Side-chain replacements in a minibinder against a phage tail protein

Target, a tail protein from an unclassified Caudoviricetes virus (possibly a single domain): METKVKFVEMMSRLLDTDNIYYEMIPEDNKIFPAFAYIFDDQQSTNEIKGSPQNQLILVSFDIATKSVDDLDAIQCKLLSLSGKRNRWFQLVQVVSQADGGTNIETQGDIVTALASITLYS

Starting binder, 87 residues: SELERLAEIQAEYDAVLAQLADDPDFQELRESINYQLYRFRINHFLARLKAATDPDEKDRLARDTYNSFRAQIRYIKRKQLPGEAAQ

The site consists of target strands and neighbouring loops, with acidic residues at Glu23, Glu27, Asp40 and Asp62 and nonpolar ones at Met24, Ala98 and Leu114. The binder meets it mainly through helices 3 and 4. All structures and outcomes here come from computational prediction rather than an assay. Each design is compared with the parent sequence, the best one up to that point.

K79D: predicted binding holds steady versus the parent sequence. Lys79, in binder helix 4, rests against target Met24 and Glu27 and forms a salt bridge with the latter, whereas aspartate finds no stable partner. The binder's Arg78 also loses its bridge to target Glu23, while its Arg41 reaches target Ile38. Tolerance of a charge reversal suggests that the Lys79 bridge contributes little. The parent is retained.

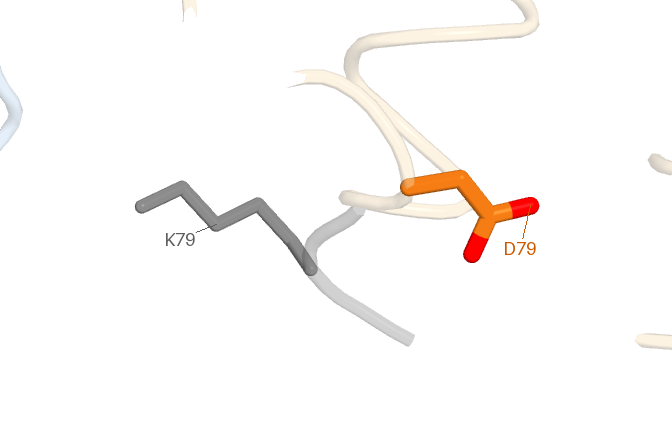
K79D, with the old binder overlaid on the new pose, the old side chain gray and the new one orange; target residues, blue in other close-ups, are too distant to be drawn. The close-ups each come from a single predicted structure, whose polar contacts are dashed; the discussion ignores those that don't recur across predictions.

The predicted effect of E31T on binding, judged against the parent sequence, is neutral. Glu31, in binder helix 2, only grazes target Glu105 and Thr106. Threonine settles against Thr106, but this small contact brings no net benefit and is not adopted.

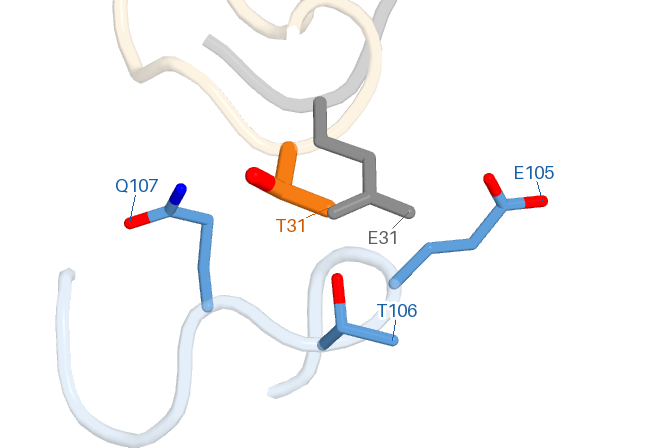
E31T beside target Glu105, Thr106 and Gln107.

E31G is expected to leave binding to the target essentially unchanged. Glycine removes the side chain altogether, and its position cannot be modelled with confidence. The similar results for threonine and glycine suggest that the glutamate's marginal contacts matter little. Glu31 stays.

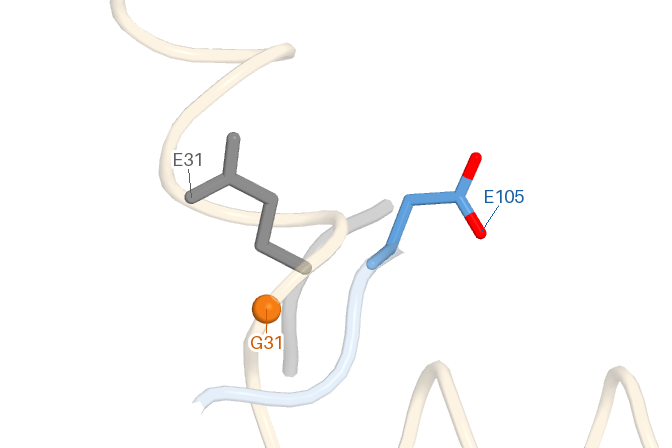
E31G near target Glu105.

L37T+R74I: predicted binding deteriorates versus the parent sequence. In the parent, Leu37 of helix 3 lies against target Asp62 and Thr112, and Arg74 of helix 4 pairs with target Glu23. Threonine offers less nonpolar surface, and isoleucine cannot form a salt bridge. Either could be costly, but the variant's pose is uncertain and this design does not separate them. Both are discarded.

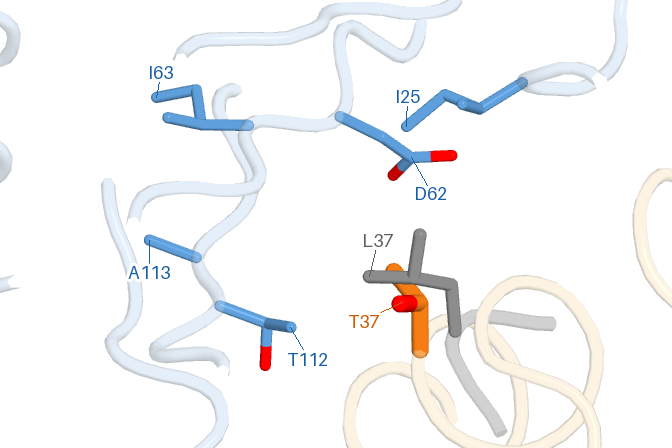
L37T with target Ile25, Asp62, Ile63, Thr112 and Ala113.

The modelled effect of R78K on binding is neutral. Arg78, in binder helix 4, forms a salt bridge with target Glu23; lysine keeps the charge but leans on target Met24 instead. Binder Asn34 and Gln36 also lose packing against target Ile25 and Ile104, respectively. The bridge appears dispensable, and the parent is unchanged.

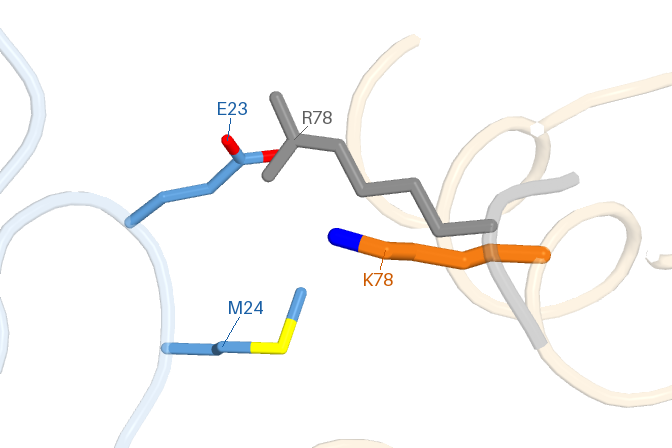
R78K beside target Glu23 and Met24.

D64F is predicted to strengthen binding to the target. Asp64, in binder helix 4, scarcely reaches target Leu58, whereas phenylalanine packs against both Leu58 and Ser116. The adjacent binder Arg63 gains contact with Leu58 and a hydrogen bond to the backbone of target Leu56, although some contacts elsewhere lapse. An aromatic ring probably covers this partly nonpolar strand surface better than a short carboxylate, which is costly to bury. This design becomes the parent sequence.

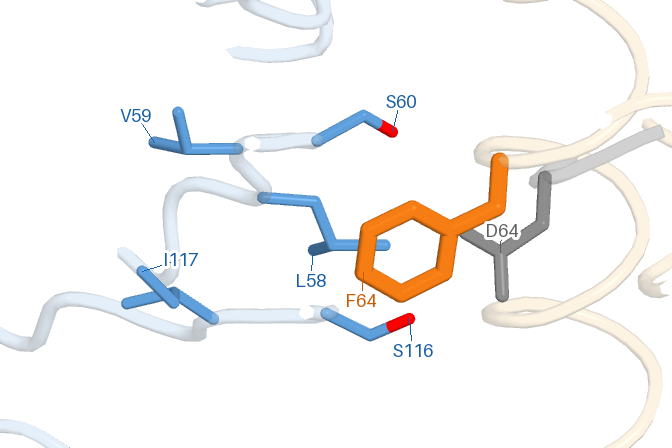
D64F with target Leu58, Val59, Ser60, Ser116 and Ile117.

R63N: computed binding deteriorates relative to the new parent. Besides its contacts with target Leu56 and Leu58, binder Arg63 forms a salt bridge with target Asp40. The asparagine variant has no reliable pose, but a short, neutral side chain probably cannot combine packing and charge pairing in this way. Arg63 is kept.

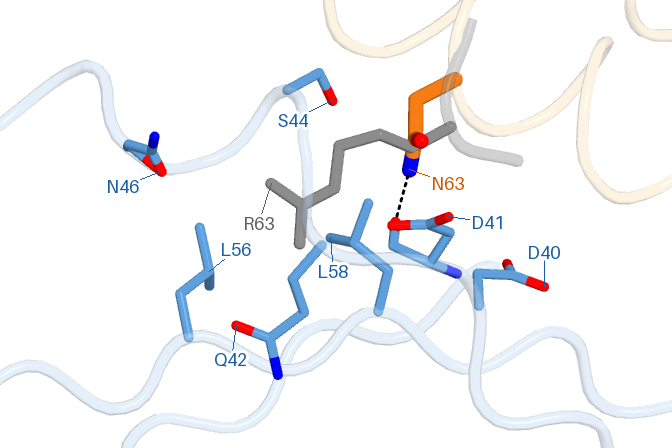
R63N among target residues including Asp40, Leu56 and Leu58.

The predicted effect of N34D on binding, judged against the parent sequence, is a reduction. Asn34, in binder helix 3, packs against target Met24 and Ile25 and hydrogen-bonds to the Ile25 backbone and to Glu27. Aspartate is similar in size, but lacks the amide hydrogen-bond donor and would bring negative charge close to Glu27. That is a plausible cause, although the new arrangement is uncertain. The replacement is dropped.

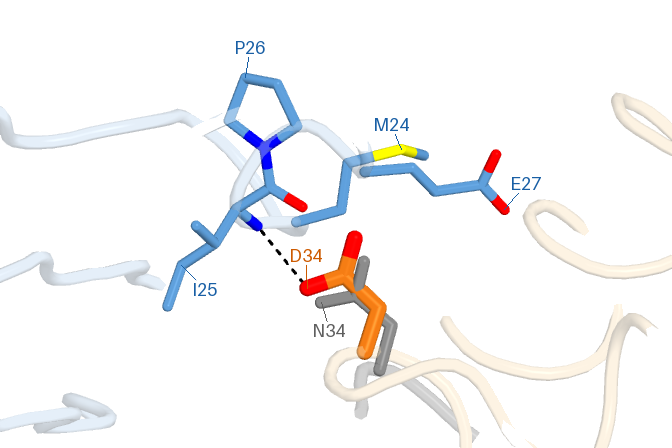
N34D beside the target loop of Met24, Ile25, Pro26 and Glu27.

R48F+R60T is expected to leave binding about the same. In binder helix 3, Arg48 hydrogen-bonds to target Ser96, and phenylalanine packs on that residue instead. In helix 4, Arg60 only brushes target Leu56 and Leu58, while threonine sits against Leu58. Binder Phe64 gains contact with target Thr118, but binder Arg41 loses a hydrogen bond to target Ser60. Gains and losses may cancel; neither replacement is carried forward.

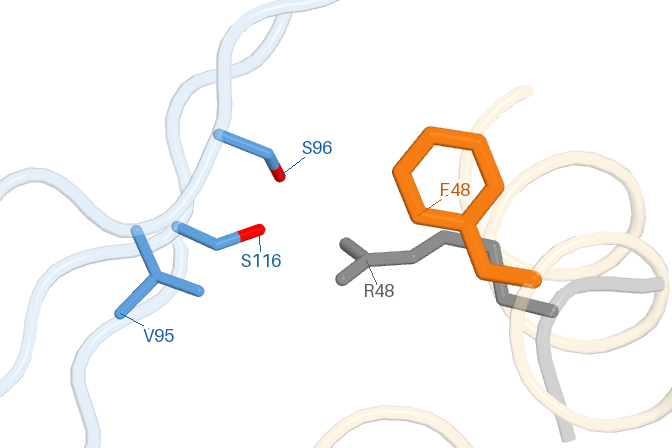
R48F with target Val95, Ser96 and Ser116.

R41K: predicted binding improves greatly over the parent sequence. Arg41, in binder helix 3, packs on target Ser60 and Leu114, hydrogen-bonds to Ser60 and the Phe61 backbone, and pairs with Asp62. Lysine gives up the hydrogen bonds, keeps the salt bridge, and packs against target Ile38, Asp62 and Leu114. Binder Phe64 now also reaches target Val59 and Ser60. The slimmer side chain may let the helices seat more closely while still balancing the charge of Asp62. R41K enters the parent sequence.

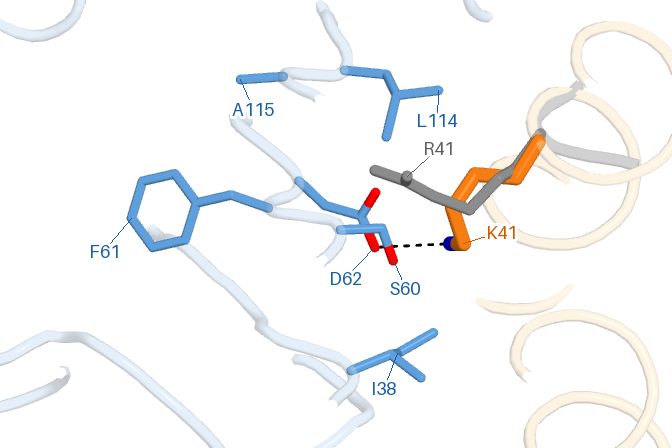
R41K with target Ile38, Ser60, Phe61, Asp62, Leu114 and Ala115.

The computed effect of F45Y+R78K on binding is an improvement. Phe45, in binder helix 3, packs on target Leu114. Tyrosine preserves this, adds packing on target Ser116, and hydrogen-bonds to both Ser60 and Ser116. Binder position 78 barely reaches target Met24 with either side chain. Elsewhere, binder Lys79 regains its bridge to target Glu27, and binder Phe64 leaves target Ser60. The tyrosine hydroxyl is the likelier source of the gain, since R78K alone is neutral in an earlier parent, but F45Y is not tested separately. Both are carried forward.

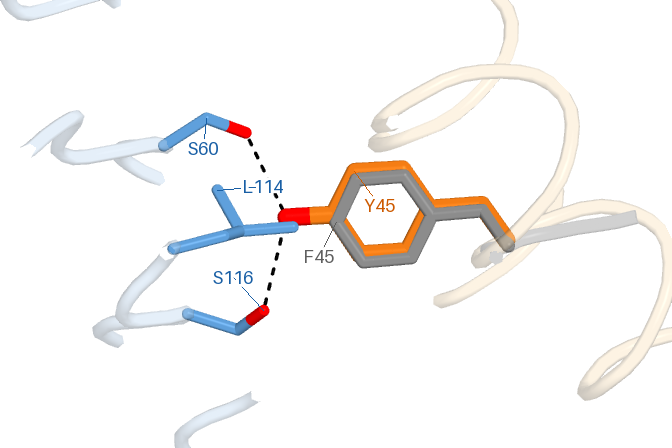
F45Y with target Ser60, Leu114 and Ser116.

I33F leaves predicted binding to the target unchanged. Ile33, in binder helix 3, touches target Ile110, whereas the larger ring lies against target Ile104, Gln107 and Thr112. Binder Leu37 loses its contact with Thr112, and binder Lys41 its contact with target Ile38. The added bulk seems to redistribute packing without improving it, and Ile33 remains.

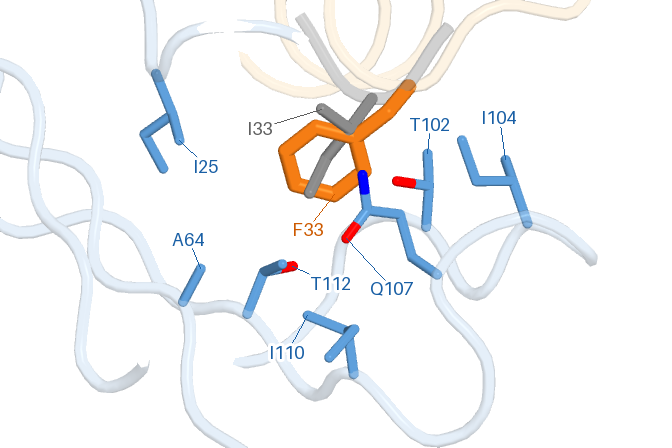
I33F among target residues including Ile104, Gln107, Ile110 and Thr112.

L37D: modelled binding deteriorates sharply versus the parent sequence. Binder Leu37 covers target Asp62 and Thr112. No dependable pose emerges for aspartate, which would remove nonpolar packing and place one carboxylate next to another. Together with the earlier design containing L37T, this suggests a preference for a hydrophobic side chain. Leucine is retained.

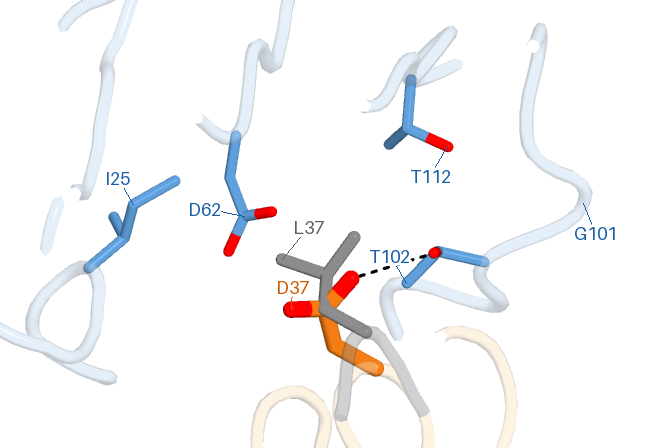
L37D with target Ile25, Asp62, Gly101, Thr102 and Thr112.

The predicted effect of Q36M on binding, judged against the parent sequence, is a large reduction. Gln36, in binder helix 3, rests against target Asn103, and the methionine variant cannot be placed with confidence. A polar amide may suit this loop better, but the modest original contact does not explain the size of the loss. Gln36 stays.

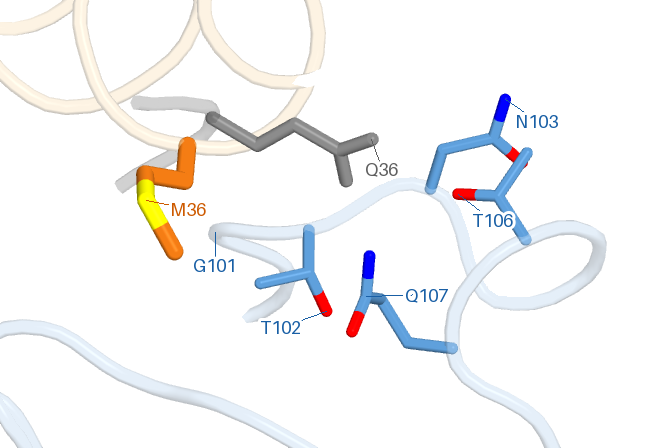
Q36M overlaid on the parent's pose, near target Gly101, Thr102, Asn103, Thr106 and Gln107.

R74I, now on its own, is predicted to weaken binding to the target. Binder Arg74 hydrogen-bonds to target Tyr22 and forms a salt bridge with Glu23; isoleucine makes no lasting contact. Along the same helix, binder Asn67 loses its packing on target Asp40, and binder Arg70 its hydrogen bond to the backbone of target Phe39. The arginine's reach and charge apparently help hold helix 4 in place, and it is kept.

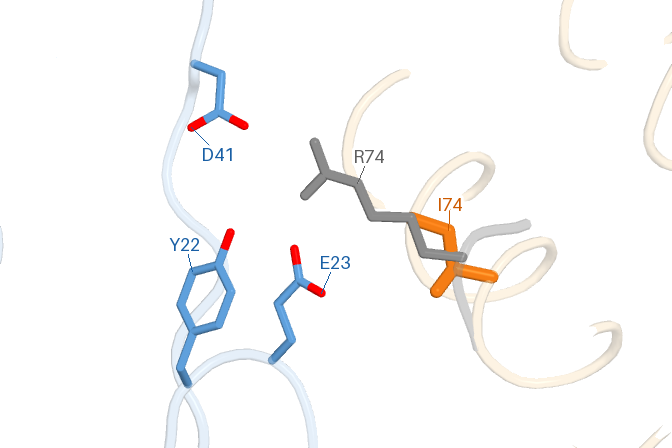
R74I with target Tyr22, Glu23 and Asp41.

R60K: predicted binding holds steady versus the parent sequence. At this binder position, both arginine and lysine pack on target Leu56, presumably through their aliphatic stems. Binder Ile33 shifts from target Ile110 to Ile104, with no overall benefit. The replacement is not adopted.

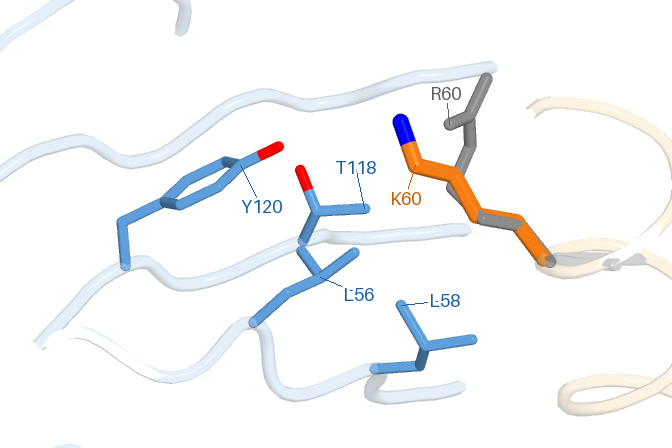
R60K with target Leu56, Leu58, Thr118 and Tyr120.

The modelled effect of N67H on binding is a large reduction. Asn67, in binder helix 4, packs on target Asp40; histidine keeps this contact and extends to target Ile38. Binder Lys41 loses its packing on Ile38 and gains a hydrogen bond to target Ser60, while binder Tyr45 and Arg60 lose packing on target Ser116 and Leu56, respectively. The ring may crowd Lys41 and disturb the fit, although these shifts only partly account for so large a loss. Asn67 is retained.

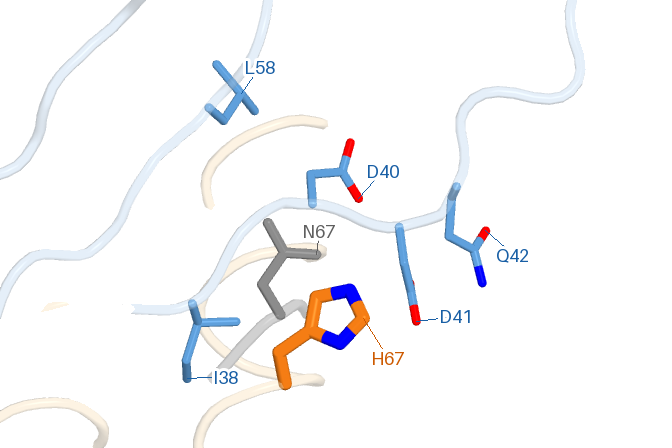
N67H with target Ile38, Asp40, Asp41, Gln42 and Leu58.

The best design overall is R41K+F45Y+D64F+R78K. Its interface is modelled with confidence, and it is predicted to bind far better than the starting binder.

Final sequence: SELERLAEIQAEYDAVLAQLADDPDFQELRESINYQLYRFKINHYLARLKAATDPDEKDRLARFTYNSFRAQIRYIKKKQLPGEAAQ

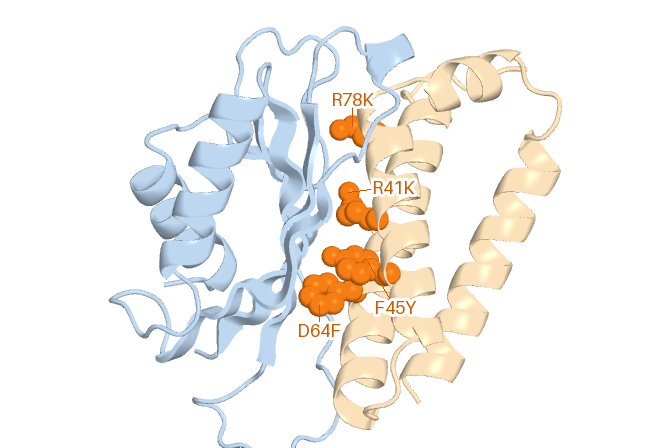
The final complex, with the target pale blue, the binder pale orange, and side chains that differ from the start as orange spheres.

The predictions favor a binder that fits closely over the target's strands. They prefer lysine to arginine at binder position 41, against target Asp62, Ile38 and Leu114, and phenylalanine at 64, over target Leu58 and Ser116. Tyrosine at 45 probably helps by pairing with target Ser60 and Ser116, and leucine suits position 37, beside target Asp62 and Thr112. Binder Phe40 also covers target Leu114 and the stretch from Ala98 to Gly101, although it is never varied.

Around this core, the predictions favor arginines at binder positions 63 and 74, facing target Asp40 and Glu23, and neutral amides at 34, 36 and 67. Positions 31, 33, 48, 60, 78 and 79 tolerate the replacements tried. The changes to avoid are negative charge at 34 or 37, short uncharged side chains at 63 or 74, methionine at 36, and the bulkier histidine at 67.